# Fitting a helical minibinder to an AraC family regulator

The starting design is a 76-residue, four-helix minibinder that lays its third helix across an AraC family transcriptional regulator from Actinomycetota.

Target sequence: MHAGVRDQFQDLIISGLLLSQRHNYSNSIGSRVEPAAPRSVRLAIQACEASPEEPITVTDMARVAGVSIRSLQDGFKKYVGMSPTEYLRDVRLNRVREDLLSERALNTSIADIAFSWGFTHLGRFAKTYHDRFGELPSETLRR

Starting binder: PPPSPKEILEVFLEILKRVREGGKENGRFKEIREFIREKLGVDPDKAHLLALFARILIKKSIDMAIEVLEELLEEA

Co-folded model of the target and the binder:
Amino acid sequence: MHAGVRDQFQDLIISGLLLSQRHNYSNSIGSRVEPAAPRSVRLAIQACEASPEEPITVTDMARVAGVSIRSLQDGFKKYVGMSPTEYLRDVRLNRVREDLLSERALNTSIADIAFSWGFTHLGRFAKTYHDRFGELPSETLRR
Amino acid sequence: PPPSPKEILEVFLEILKRVREGGKENGRFKEIREFIREKLGVDPDKAHLLALFARILIKKSIDMAIEVLEELLEEA
Repeated sequence: MHAGVRDQFQDLIISGLLLSQRHNYSNSIGSRVEPAAPRSVRLAIQACEASPEEPITVTDMARVAGVSIRSLQDGFKKYVGMSPTEYLRDVRLNRVREDLLSERALNTSIADIAFSWGFTHLGRFAKTYHDRFGELPSETLRR
Repeated sequence: PPPSPKEILEVFLEILKRVREGGKENGRFKEIREFIREKLGVDPDKAHLLALFARILIKKSIDMAIEVLEELLEEA
């Protein structure tokens, strides 16, 4: 049980260092540790959760995870049950819901909250939110 | 020429300390990315990648990240 929190931070820092030195070989780390592993999926999840408001791409996620795009997509399908893009959307939806239930909603419109988390089309956002949570954003806000 | 490993670690440490001591705008992704570009002179793609890692470190624990960075720099 010595793969602790300190080791996780060291691994993250070393990964960032290595990948920054070899951007044209962005998958170099991934080829040493085959990307079927839950660790590569966890790194991509961490990237989504750290910056969900940014227009991060599957390429960005794969680079952070140190794996190919294909390996990342396969790993998400196997271990998460959804694509990386779908996962990012889910993170964004949860953040919107948290804000709608918080004091931020007192001073910020539903539209501005959705835009702040990276949604770009309010009609699609409202439908996606309803599909995910079973209620409209306005209904969440009334609670 | 690309920045040395030590230079990258020093910039990460400075970012984390500025976020810990400063306002929340220092921890925003775009501010971190621009700071990296300014300090390291790397291309936009590398600055973007390094900013993603910095954000992960911030979200997990600024204090632990600083401690590990200081240890790595002492060993250099």

Binder F53, I56 and L57 settle into a largely apolar surface around target L12, while helix 4 covers target F9 and I13. At the rim, binder D45, R55 and E71 form salt bridges with target R63, E53 and R6, respectively. All structures and effects here are model predictions, untested by experiment.

Each mutant is built from, and compared with, the reference: the best design up to that point.

## Helix 3 and its neighbors

We begin with F29→L/K59→H. Binder F29 rests against target E54, and binder K59 against target A50. According to the structural model, the pair greatly increases binding, and the mutant becomes the reference. L29 keeps its contact and adds a backbone hydrogen bond to E54, while H59 touches target E49 and A50 and hydrogen-bonds to the E49 backbone. Both may secure this edge, though their contributions cannot be separated.

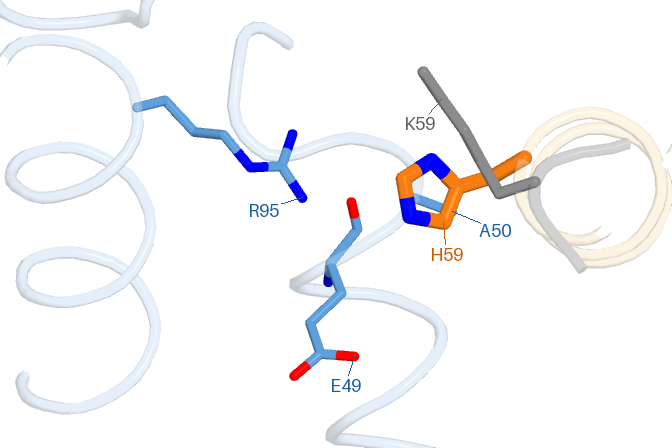
K59→H near target E49, A50 and R95, with the old side chain gray, the new one orange and target residues blue. These views use one predicted model apiece and draw its polar contacts as dashes; only those that persist from model to model count as bonds in the text.

In K46→R/F53→Y, the original lysine touches target S20, and the phenylalanine lies among target S15, G16, L19 and V64. The predicted outcome is a less stable complex. R46 hydrogen-bonds to target H23 and the backbones of S20 and R22, and Y53 to the backbone of target V64. New hydrogen bonds need not pay off: a hydroxyl in such an apolar site may lose more by leaving water than it regains.

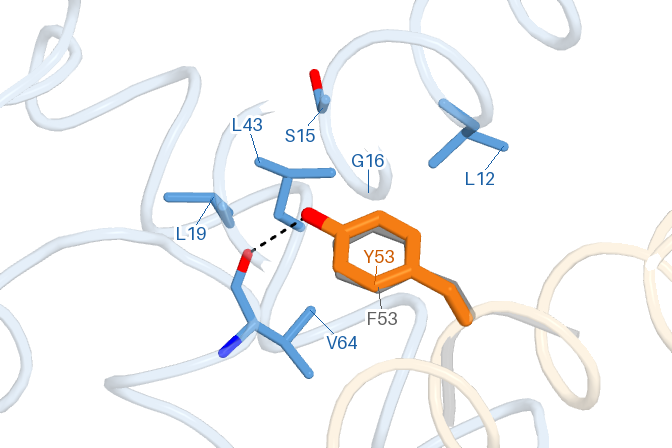
F53→Y among target L12, S15, G16, L19, L43 and V64.

F53→Y/K60→A pairs that tyrosine with a change to binder K60, which lies along target F9 and L12. The predicted effect is weaker binding. Y53 again bonds to the V64 backbone, A60 reaches only F9, and binder L29 loses its hydrogen bond. Tyrosine is common to both setbacks, which casts suspicion on it without isolating it.

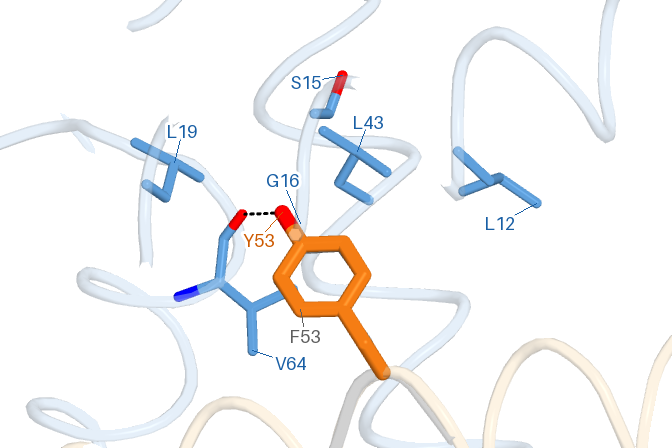
F53→Y beside target L12, G16, L19 and V64.

The F12→W/D45→E mutant alters a helix 1 residue with no steady target contact and the aspartate paired with target R63. It is predicted to be the stronger binder and becomes the reference. E45 preserves the salt bridge, while W12 now covers target I13, G16 and L17. Nearby, binder P5 meets target L17 and the P3 backbone bonds to target Q21. The larger ring plausibly fills a gap, helped by glycine's lack of a side chain.

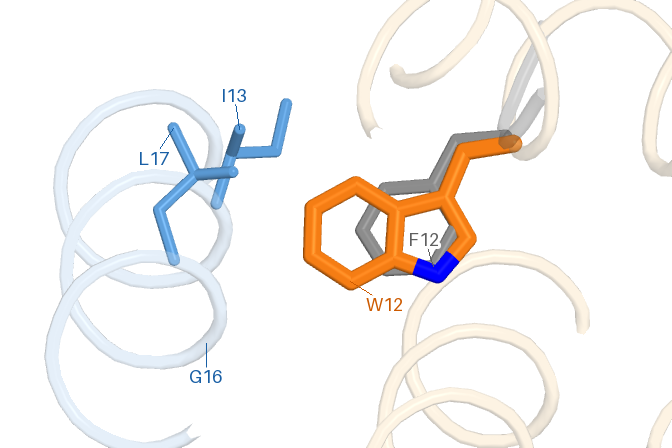
F12→W beside target I13, G16 and L17.

## Along the length of helix 3

The binder is next changed by K46→T/H48→R/K60→L. K46 hydrogen-bonds to the backbone of target S20, H48 hydrogen-bonds to target D60, and K60 leans on target F9 and L12. What follows in the model is a large impairment of binding. R48 forms a salt bridge with D60, but T46 loses the hydrogen bond and L60 trades L12 for target Q46. Binder E45 also ends up near the like-charged D60, and binder R55 loses its bridge to target E53, suggesting a disturbed rim.

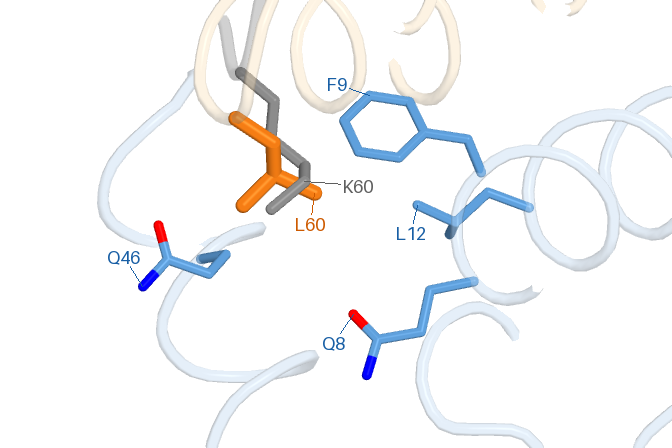
K60→L near target Q8, F9, L12 and Q46.

K46→T/I56→M/K60→L replaces the same lysines along with binder I56, which nestles against target L12, Q46 and A47. In the prediction, this appears to impair binding severely. M56 extends to target L43 and V64 as well, while T46 only grazes target S20. Touching more residues evidently does not guarantee a better fit.

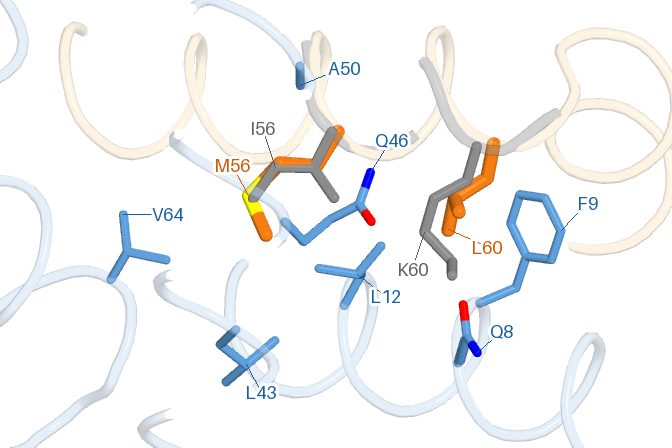
I56→M/K60→L among target F9, L12, L43, Q46 and V64.

K46→T/K60→L changes just the two lysines, at target S20 and at target F9 and L12. According to the model, this decreases binding. T46 hardly reaches S20 and L60 retains only F9, so the lysines' length probably matters. The loss is smaller than in either triple mutant, implying that H48→R and I56→M each add a cost in this background.

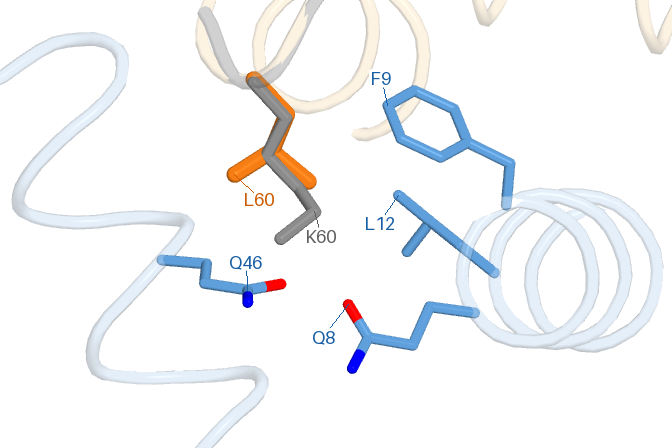
K60→L beside target Q8, F9, L12 and Q46.

W12→L/R55→K/K60→L combines the K60 substitution with changes to binder W12, over target I13, G16 and L17, and binder R55, which bonds to target A50, S51 and E53. The computed outcome is a destabilized complex. The new leucine at 12 makes no steady contact, K55 merely touches S51, and L60 holds only F9. Leucine seems too small to span tryptophan's gap, but all three sites give something up.

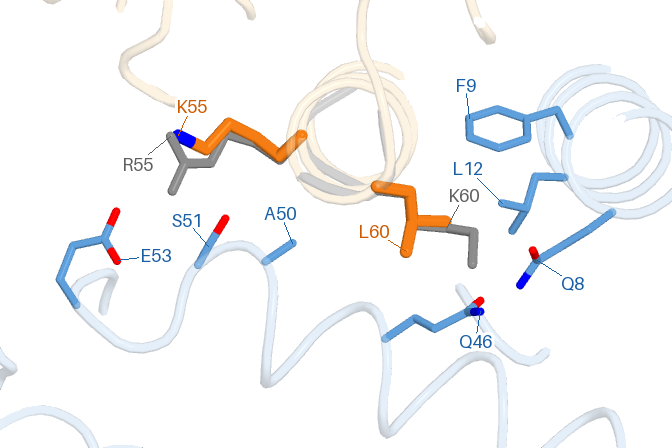
R55→K/K60→L with target F9, L12, A50, S51 and E53.

## The apolar face and its borders

In I8→Y/V68→Q, the original isoleucine touches target L17, and the valine sits against target F9, Q10 and I13. The modelled effect is much weaker binding. No reliable pose emerges, so contacts cannot explain the result. Tyrosine could crowd its site, and glutamine would bring a polar amide onto greasy surface.

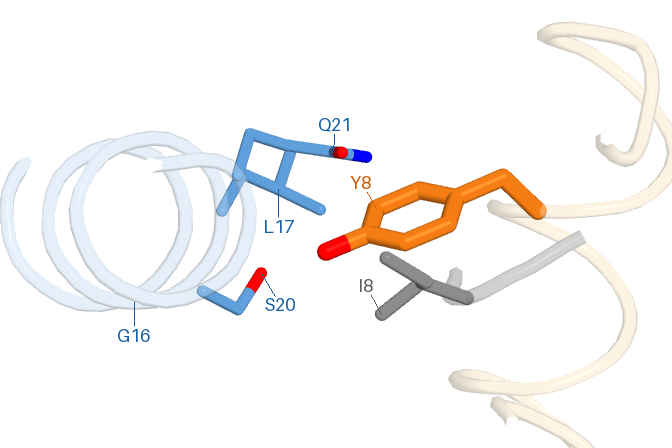
I8→Y, laid onto the reference's pose, near target G16, L17, S20 and Q21.

The K46→E/L57→R mutant replaces the lysine bonded to target S20 and a leucine surrounded by target F9, L12 and I13. It is predicted to be by far the weaker binder, and the model cannot place it with confidence. Burying arginine's charge among apolar side chains is a plausible cause, although glutamate at 46 also cannot donate lysine's hydrogen bond.

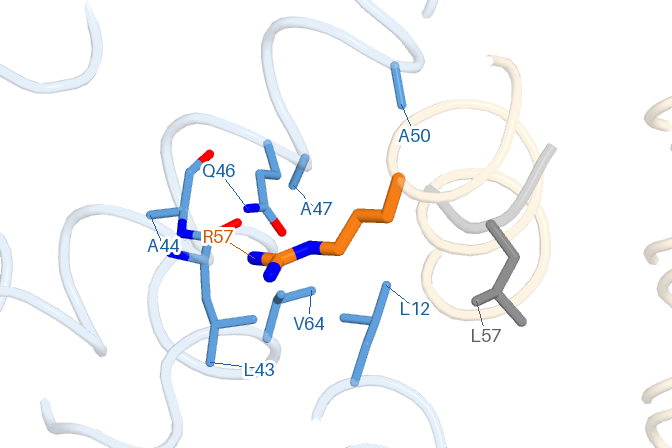
L57→R, laid onto the reference's pose, near target L12, L43, A47 and V64.

With I8→L/E45→T, the binder changes at its contact with target L17 and its salt bridge to target R63. A large impairment of binding is predicted, again without a trustworthy pose. Threonine cannot supply the negative charge, and leucine branches differently from isoleucine. Either could matter.

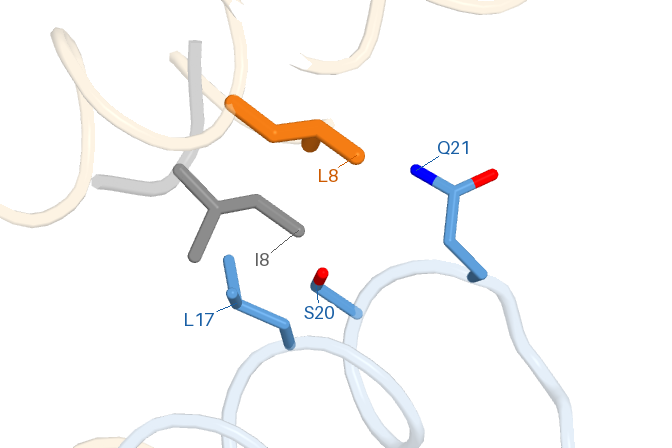
I8→L near target L17, S20 and Q21.

## Around target D60

H48→R/S61→G/L72→M involves the histidine bonded to target D60, a loop serine against target F9, and a leucine touching target Q10 and I13. It appears to improve modelled binding and becomes the reference. R48 forms a salt bridge with D60 and a hydrogen bond to the backbone of target P55. G61 only brushes F9, M72 keeps I13, and binder K60 gains a hydrogen bond to target Q8.

Arginine at 48 accompanied a large predicted loss earlier, when both lysines were replaced and it lacked the P55 bond. Its value seems to depend on context, and the other two substitutions may share the credit here.

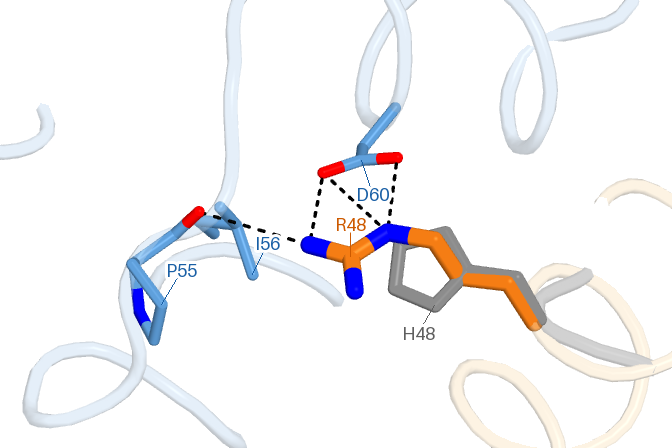
H48→R beside target P55, I56 and D60.

L29→M/R48→V replaces the leucine at target E54 and the arginine holding target P55 and D60. According to the model, it sharply decreases binding. M29 preserves leucine's contacts, whereas V48 scarcely reaches D60, and binder L52 loses touch with that residue too. This points to position 48, where valine offers neither charge nor reach.

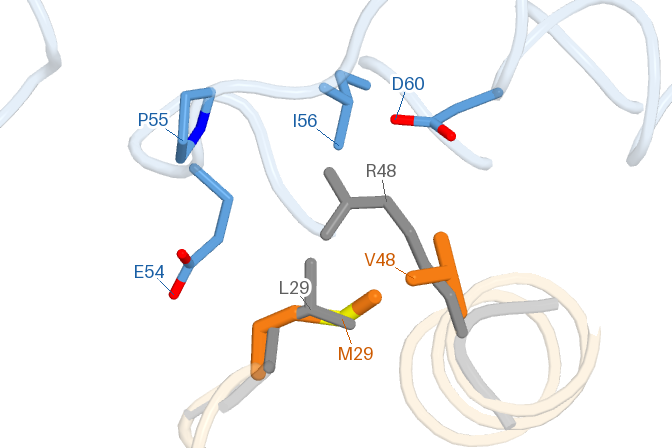
L29→M/R48→V near target E54, P55, I56 and D60.

In R28→Y/L52→H, the original loop arginine skims target E54, and the leucine rests on target D60 and V64. The predicted outcome is a strongly destabilized complex. Y28 remains peripheral. H52 keeps V64 but trades D60 for target I56, and binder R48 loses its bond to target P55. A polar ring here may unsettle its neighbors.

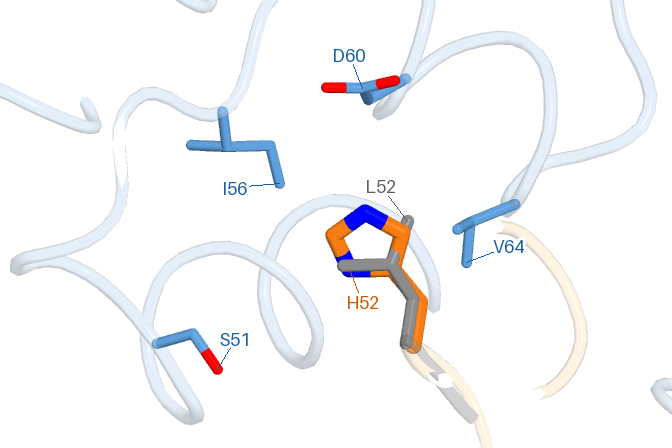
L52→H among target S51, I56, D60 and V64.

E45→Y/R48→M swaps out the binder's salt-bridge partners for target R63 and D60. The computed effect is far weaker binding. With no dependable pose, the explanation is only chemical inference: two neutral side chains would leave both target charges without their partners.

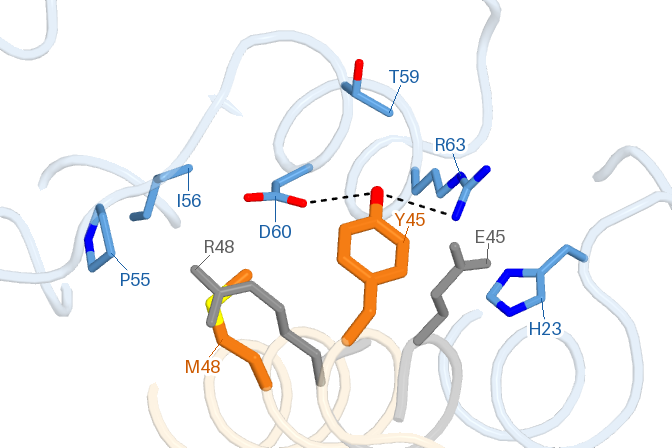
E45→Y/R48→M near target H23, P55, D60 and R63.

The L29→F/R48→E/L49→Y mutant changes the residues at target E54 and D60, plus a leucine spanning target L19, S20, R63 and V64. It is expected to be much the weaker binder. E48 puts a negative charge beside D60, F29 lacks the backbone hydrogen bond, and Y49 keeps only L19 and S20. Repulsion and poorer packing probably compound each other.

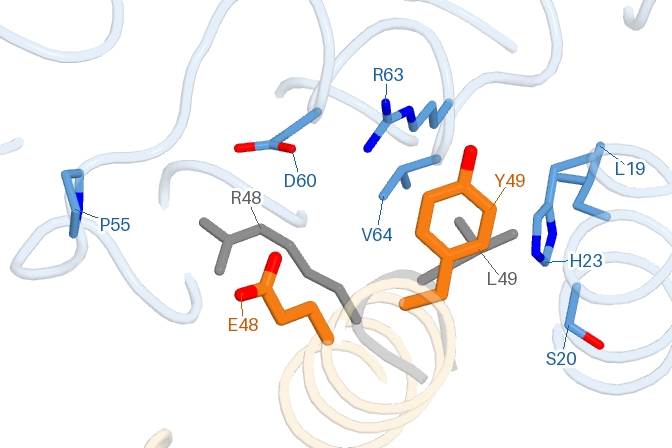
R48→E/L49→Y among target L19, S20, D60, R63 and V64.

## The rim at target E53 and E54

The binder is changed by E45→D/R55→K/I62→V. E45 pairs with target R63, R55 bridges target E53 and E54 and hydrogen-bonds to A50 and S51, and I62 has no steady target contact. The model finds essentially no net effect on binding, so the reference stays. D45 and K55 keep the salt bridges, though the hydrogen bonds at 55 disappear. Charge seems to matter more than exact shape here. In the earlier mutant carrying K55, that lysine made no salt bridge.

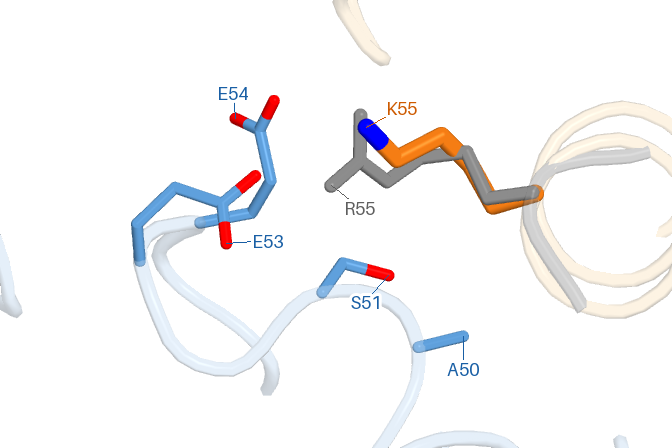
R55→K beside target A50, S51, E53 and E54.

L29→F/K46→T/G61→S alters the binder residues hydrogen-bonded to target E54 and S20, and the glycine skirting target F9. In the model, it appears to impair binding greatly. S61 regains contact with F9, but F29 and T46 lose their hydrogen bonds, and binder K60 lets go of target Q8. Several small polar anchors vanishing together may explain the drop.

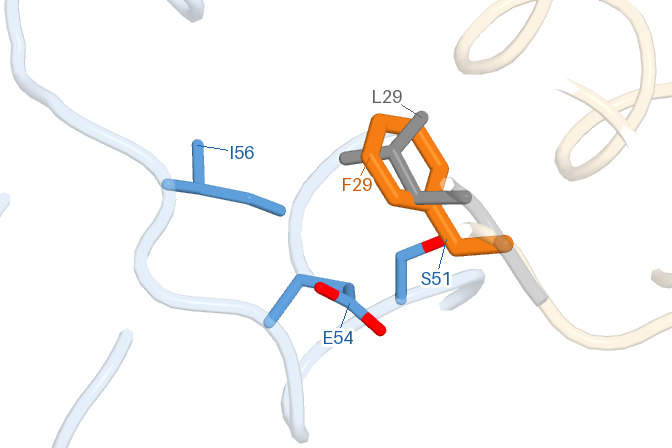
L29→F near target S51, E54 and I56.

## What this target wants

The best design overall carries F12→W/F29→L/D45→E/H48→R/K59→H/S61→G/L72→M. It has a confidently modelled interface and is predicted to bind far better than the start.

Final binder: PPPSPKEILEVWLEILKRVREGGKENGRLKEIREFIREKLGVDPEKARLLALFARILIHKGIDMAIEVLEEMLEEA

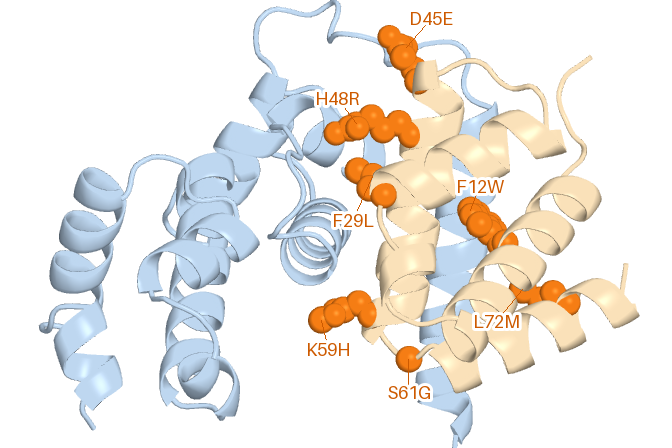
The final complex, with the target pale blue, the binder pale orange and side chains that differ from the start as orange spheres.

The predictions favor an apolar center: binder L49, L52, F53, I56 and L57 against target L12, I13, L19 and V64, flanked by binder I8 and V68. A large aromatic at binder position 12 extends that surface over target G16 and L17.

Around it, they favor matched charges: an acid at binder 45 for target R63, arginine at 48 for target D60 and the P55 backbone, and a positive residue at 55 for target E53 and E54. The long lysines at binder 46 and 60 are worth keeping, as are L29 and H59 along the edge. Because substitutions came in groups, these individual preferences remain inferences.

The predictions argue against polar or charged groups in the apolar center, shorter side chains at 46 and 60, and dropping or reversing the charges that face target D60 and R63.